Design review of a minibinder against a Lachnospiraceae protein

This site asks a binder to cover exposed aromatic and aliphatic side chains on strands and loops while accommodating the charges and backbone polar groups among them. The target is a large polyvalent protein associated domain-containing protein from Lachnospiraceae.

Target sequence: MITTEELKKVEGNYFEVLQTGAFAVTLRSKNTGHYWHLIEREYPTFRHFVIYHKHNDSDEYHTQGTACNLTEAVSGIKSHDEFQMNGRKKVWKGKGRI

The starting design is a helical minibinder of 92 residues: NGKLIKLSKKERKVVKKQLIKLIKNAKKYKKDPKELEKFLKKFKSPKAKKAFAQVVDNFIFMVKQNFKIDKILAHLKEILAEIEAEEKAEKN

In silico complex, binder last:
């Protein structure tokens, strides 16, 4: 089950917490505005989180990967956000802005 | 890297049986997810009940998010394949 201490580690500075449940949390990144749904699973392997991601409220979620705990999930989302922001700047032809 | 839920052979067999039933009846439960509470009552083991409740929670999320039935089934079948791989490893 996701603990109150774990939820505090994903709080307010970076994410808006949209919904919580015994095994899941829905987050919106304040950086990108993207939506993330993290679902705890323990069997058959080990405790980890399945990560679902979408850009906009109207989009469909897709599976984005897994993380071994909420701290790693948060770190991965932040890294993904940084890549998204930097990718927008780097996708242009070689070195320009997009 | 996470904490393992270790299920006995008997507990794993019950989880597998209920997962197969969920797969076979996934269209029915997509239409009426409240019926999934009845599956959870079949578990005597708290560990097995928790393990399957997480599968149910993921299923309900996918239903509420309008995932196509084929994507829901693929997810459940992946879990079943992981259970079957664990069973095979223990026999050898």
């Amino acid at each position: 089950m996701i603990t109150t201490e774990e939820l505090k580690k994903v709080e307010g500075n970076y994410f808006e917490v949209l919904q919580t449940g015994a095994f899941a949390v829905t987050l919106r990144s304040k950086n990108t505005g993207h939506y993330w749904h993290l679902i705890e699973r323990e069997y058959p392997t080990f405790r980890h989180f399945v990560i679902y991601h979408k850009h906009n409220d109207s989009d469909e979620y897709h599976t984005q990967g897994t993380a071994c705990n909420l701290t790693e999930a948060v770190s991965g989302i932040k890294s993904h956000d940084e890549f998204q922001m930097n990718g927008r700047k780097k996708v242009w032809k070689g070195k320009g802005r997009i | 890297n996470g904490k393992l839920i270790k299920l006995s052979k008997k507990e794993r067999k019950v989880v597998k049986k209920q997962l197969i039933k969920l797969i076979k009846n996934a269209k029915k439960y997509k239409k009426d997810p409240k019926e999934l509470e009845k599956f959870l009552k079949k578990f005597k083991s708290p560990k097995a009940k928790k393990a399957f409740a997480q599968v149910v929670d993921n299923f309900i999320f996918m239903v509420k998010q309008n995932f196509k039935i084929d994507k829901i089934l693929a997810h459940l079948k992946e879990i079943l394949a992981e259970i079957e791989a664990e069973e095979k490893a223990e026999k050898n």

Binder helix 3 runs from target F23 across I39 to Y52 and Y61, while the binder's N-terminal loop and helices 1 and 4 surround the target's E42–R47 loop. Binding has not been measured, so every structure and outcome here is a computed prediction.

1. Taken alone, F67V is predicted to bind far less tightly than the starting design. Binder F67 sits in the loop after helix 3, against target Y52 and Y61. With valine, no reliable pose emerges, plausibly because the short branched side chain cannot span both rings.

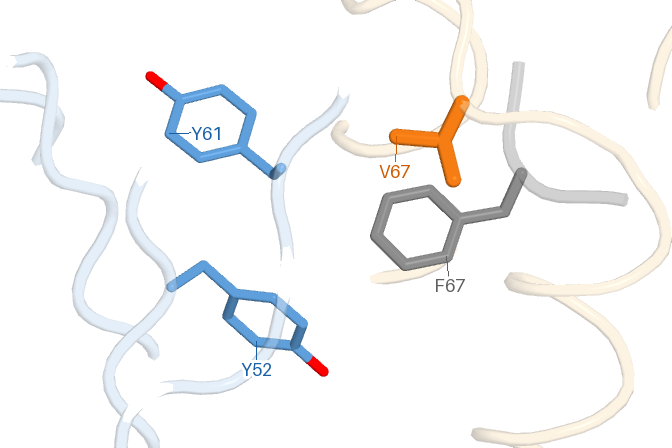
F67V beside target Y52 and Y61, with the old side chain gray, the new one orange and target residues blue. The close-ups each come from a single predicted structure, whose polar contacts are dashed; the discussion ignores those that don't recur across predictions.

2. M62H is likely to be highly detrimental to modelled binding. This helix 3 methionine only grazes target Y52, and the histidine variant cannot be placed with confidence. So slight a contact does not explain the loss, though a polar ring might disturb nearby packing.

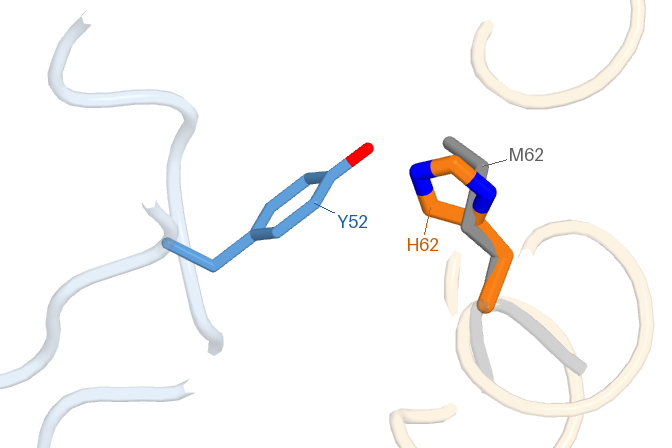
M62H near target Y52, with the variant laid onto the earlier pose.

3. The predicted outcome of D57Y is an improvement, making this design the current lead. Both side chains lie against target F23 from helix 3, but an aromatic ring probably suits that nonpolar neighbor better than a carboxylate does. Binder Q54 and N58 also gain hydrogen bonds to the backbone of target E40, while binder R12 and V15 ease away from target Y43.

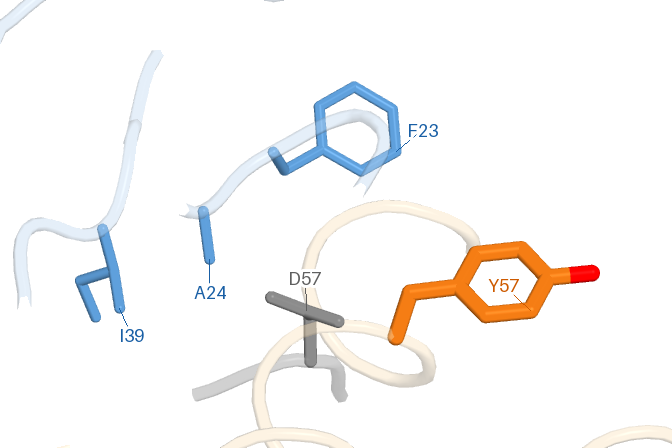
D57Y with target F23, A24 and I39.

4. N58H, within helix 3, favors modelled binding and joins D57Y in the current lead. Asparagine touches target I39 and hydrogen-bonds to the backbone of target E40. In a shifted pose, histidine rests on target I39, V50 and Y52 and hydrogen-bonds to that tyrosine. Its ring appears to cover more of the strand surface while still finding a polar partner.

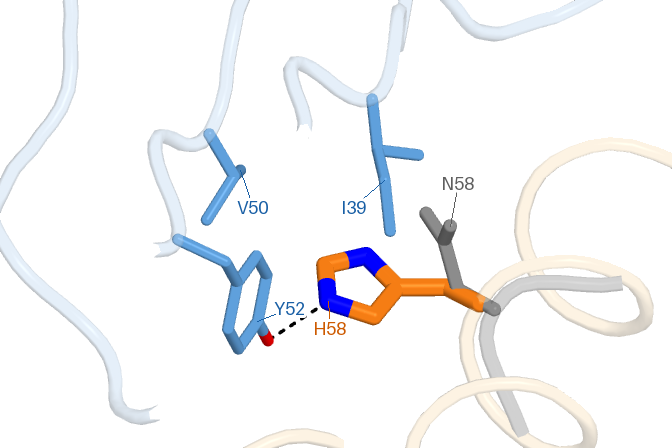
N58H with target I39, V50 and Y52, the old binder laid onto the new pose.

5. By itself, Q65M is expected to bind much less tightly than the current lead. At the end of helix 3, glutamine lies against target Y61 and hydrogen-bonds to its backbone. Methionine instead meets target Q19 and T26, and binder K50 loses its salt bridge to target E42. The nonpolar side chain may encourage a different, poorer seating of the helix.

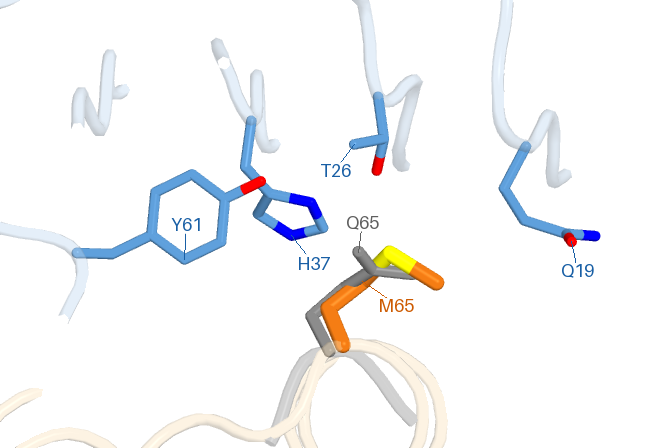
Q65M with target Q19, T26, H37 and Y61, the old binder laid onto the new pose.

6. I83V is likely neutral for predicted binding and is not kept. Valine preserves the contacts that isoleucine makes from helix 4 with target Y43 and P44, suggesting that the extra carbon is dispensable.

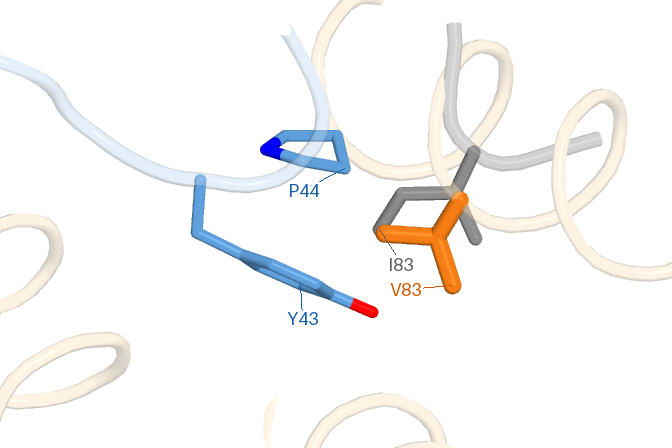
I83V with target Y43 and P44.

7. The computed outcome of A51Q is essentially no difference, so alanine stays. This helix 3 alanine sits against target Y43, whereas glutamine only brushes target E42 and Y43. New hydrogen bonds, including one from binder H75 to target R41, may offset losses such as the salt bridge between binder K50 and target E42.

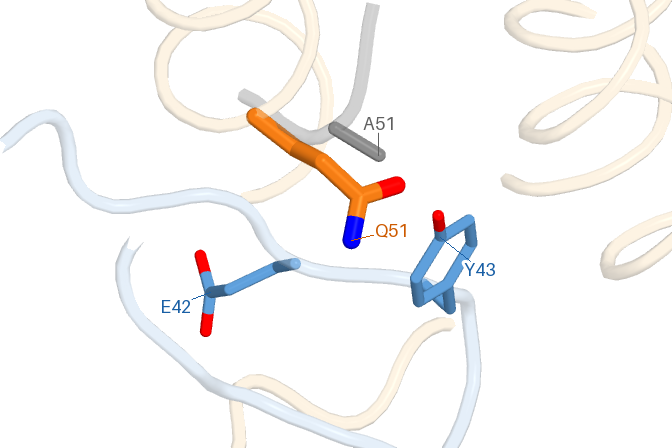
A51Q with target E42 and Y43.

8. H58K strongly disfavors predicted binding. It removes the ring that covers target I39, V50 and Y52 and hydrogen-bonds to the last, and no dependable pose results. A flexible, charged lysine is probably costly to bury on this largely nonpolar patch.

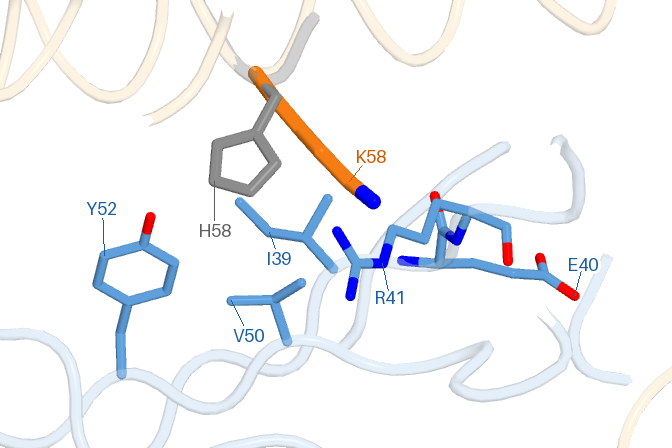
H58K near target I39, V50 and Y52, with the variant laid onto the earlier pose.

9. Taken alone, V15S is predicted to bind less tightly than the current lead. In helix 1, valine only skims target Y43, while serine makes fuller contact, so the contacts do not explain the result. Serine might weaken the binder's own hydrophobic packing.

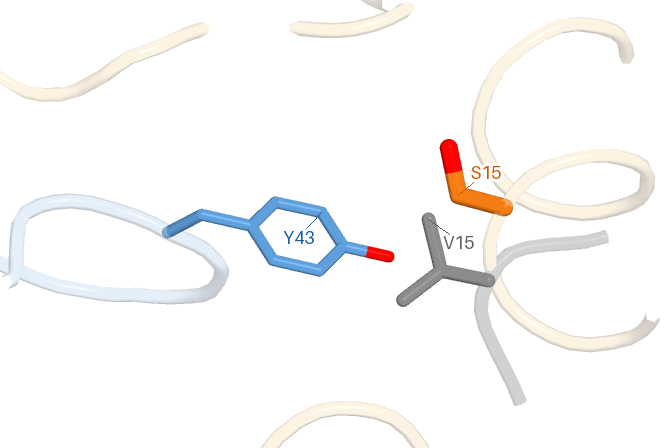
V15S with target Y43.

10. G2N is likely to leave computed binding about the same, and glycine remains. Neither residue makes a steady target contact from this position in the N-terminal loop, so the added amide seems to have no partner.

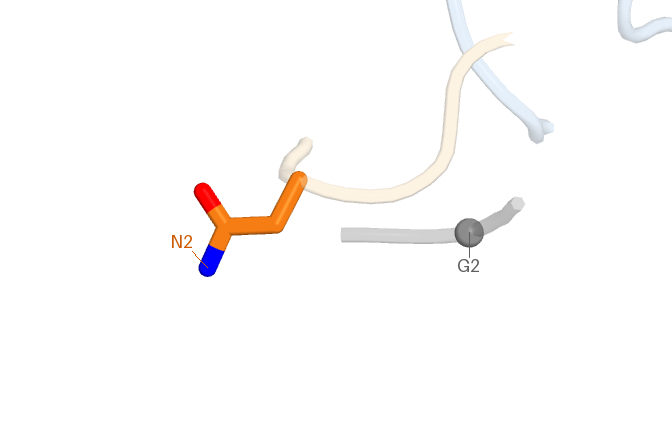
G2N, with the old binder laid onto the new pose and no target residue close enough to draw.

11. The expected outcome of L4G is better engagement of the target, and the change enters the current lead. Leucine leans on target E42 from the N-terminal loop, whereas glycine lightly touches target E42, T45, F46 and R47. These faint contacts offer no firm explanation, but less bulk and more backbone freedom may let the two loops settle together.

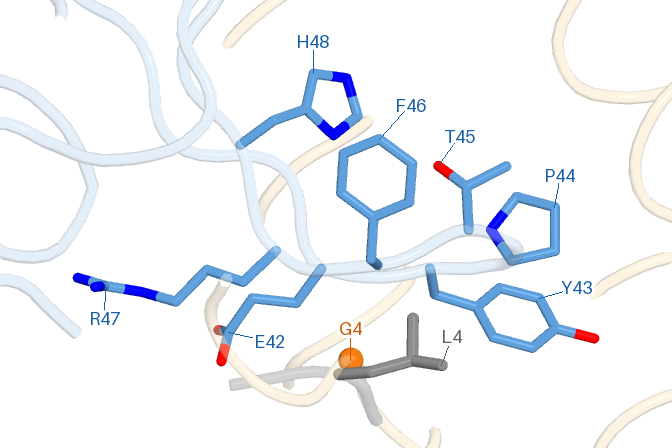
L4G alongside target residues E42 through H48.

12. E86D, in helix 4, has a neutral influence on predicted binding and is not adopted. Glutamate hydrogen-bonds to target Y43, while the shorter aspartate merely grazes target P44. That hydrogen bond apparently contributes little.

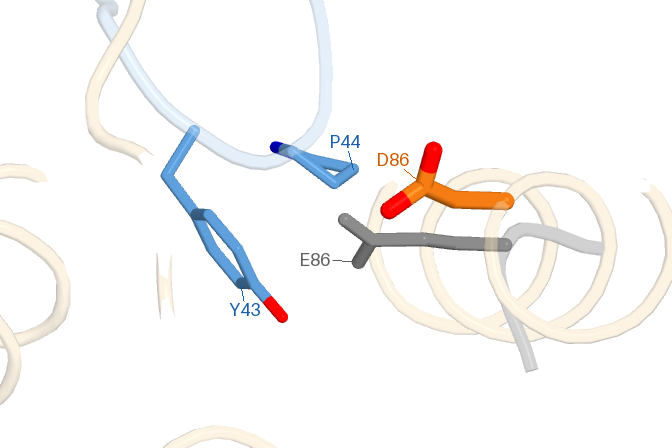
E86D with target Y43 and P44.

13. On its own, Q65E is expected to bind about as tightly as the current lead, which keeps glutamine. Glutamate stays against target Y61 but gives up the backbone hydrogen bond, and binder N66 loses contact with target E60. Compared with Q65M, this suggests that staying beside target Y61 matters more than bonding to it.

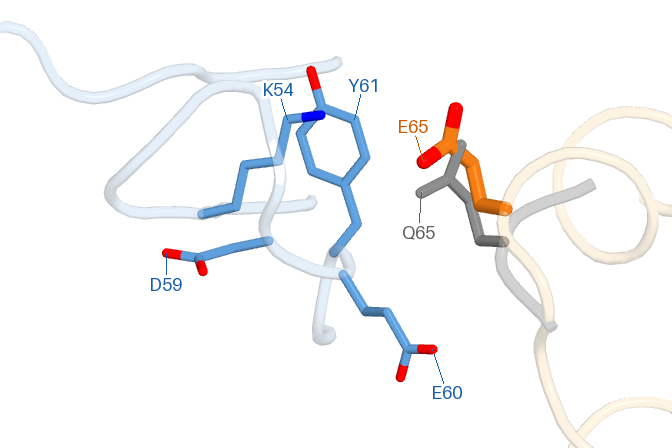
Q65E with target K54, D59, E60 and Y61.

14. F61Y is likely to be severely detrimental to predicted binding. From helix 3, binder F61 nestles among target H37, I39, Y52 and Y61, but its replacement lies against target Q19, G21 and A24. The original niche probably lacks room or a partner for the added hydroxyl.

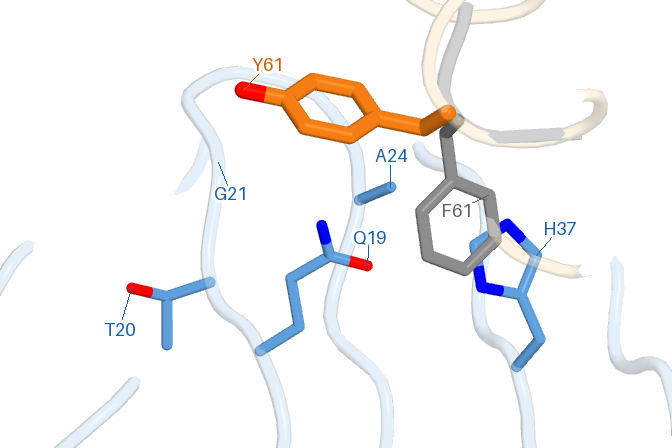
F61Y with target Q19, T20, G21, A24 and H37, the old binder laid onto the new pose.

15. The modelled outcome of R12G is no appreciable difference, and arginine is retained. Either residue makes only glancing contact with target Y43 from helix 1. Binder E86 trades its hydrogen bond to that tyrosine for contact with target P44 and T45, again suggesting that the bond is optional.

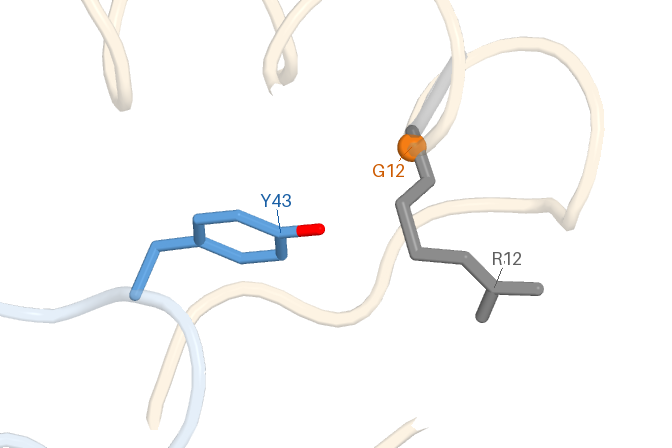
R12G with target Y43.

16. F67W disfavors computed binding. Tryptophan keeps phenylalanine's contact with target Y52 but loses target Y61, and binder N66 no longer rests against target E60. Since valine also fares poorly, this position seems to depend on shape as well as hydrophobicity.

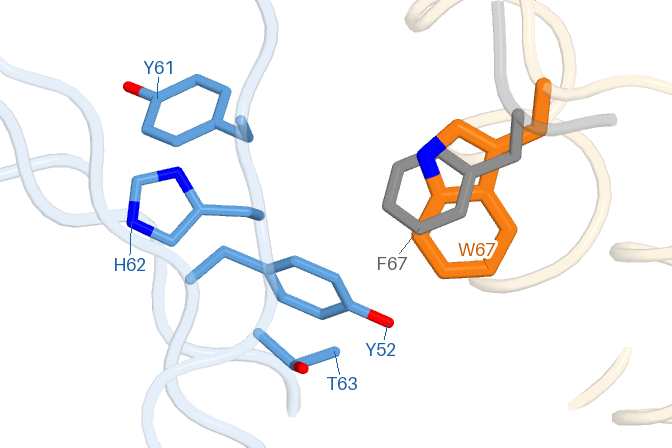
F67W with target Y52, Y61, H62 and T63.

17. Taken alone, I83L is predicted to bind about as tightly as the current lead, and it is not carried forward. Leucine covers target Y43 and P44 as isoleucine does, and binder I79 gains contact with that proline. Together with I83V, this points to a tolerant aliphatic position.

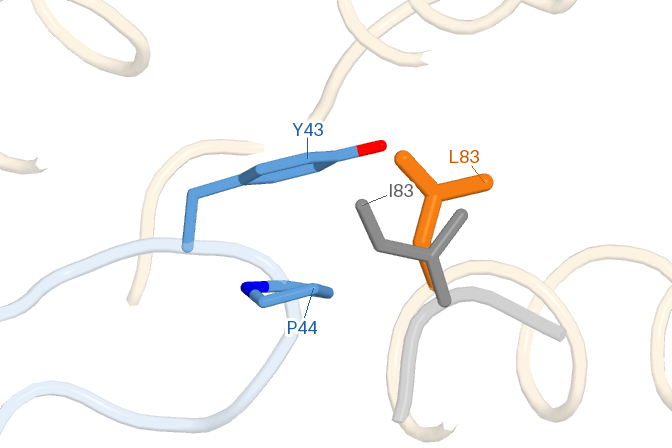
I83L with target Y43 and P44.

The best design overall is L4G/D57Y/N58H, which has a confidently modelled interface and is predicted to bind far better than the start.

Final sequence: NGKGIKLSKKERKVVKKQLIKLIKNAKKYKKDPKELEKFLKKFKSPKAKKAFAQVVYHFIFMVKQNFKIDKILAHLKEILAEIEAEEKAEKN

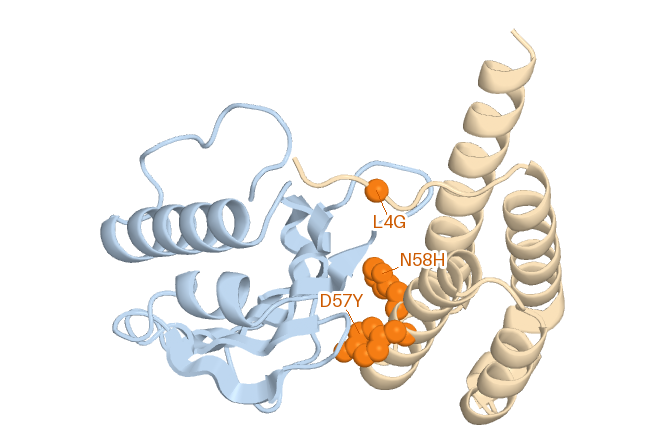
The final complex, with the target pale blue, the binder pale orange and the side chains that differ from the start as orange spheres.

The predictions favor an interface carried by rings in and just after binder helix 3. Binder Y57 covers target F23, A24 and I39 and, in the final model, hydrogen-bonds to target H37. Binder H58 combines nonpolar contact with a hydrogen bond to target Y52. Phenylalanine is preferred at binder positions 61 and 67, both against target Y52 and Y61, as is a polar glutamine or glutamate at binder position 65.

Around the target loop, the predictions favor glycine at binder position 4 and accept isoleucine, valine or leucine at 83. Binder positions 2, 12, 51 and 86 each tolerate the one change tried. Binder Q54 hydrogen-bonds to target E40 and E42, but its importance is untested.

In the binder, the predictions argue against lysine at 58, an added hydroxyl at 61, methionine at 65, and valine or tryptophan at 67. They also favor keeping binder V15 and M62 nonpolar, even where their contact with the target looks slight.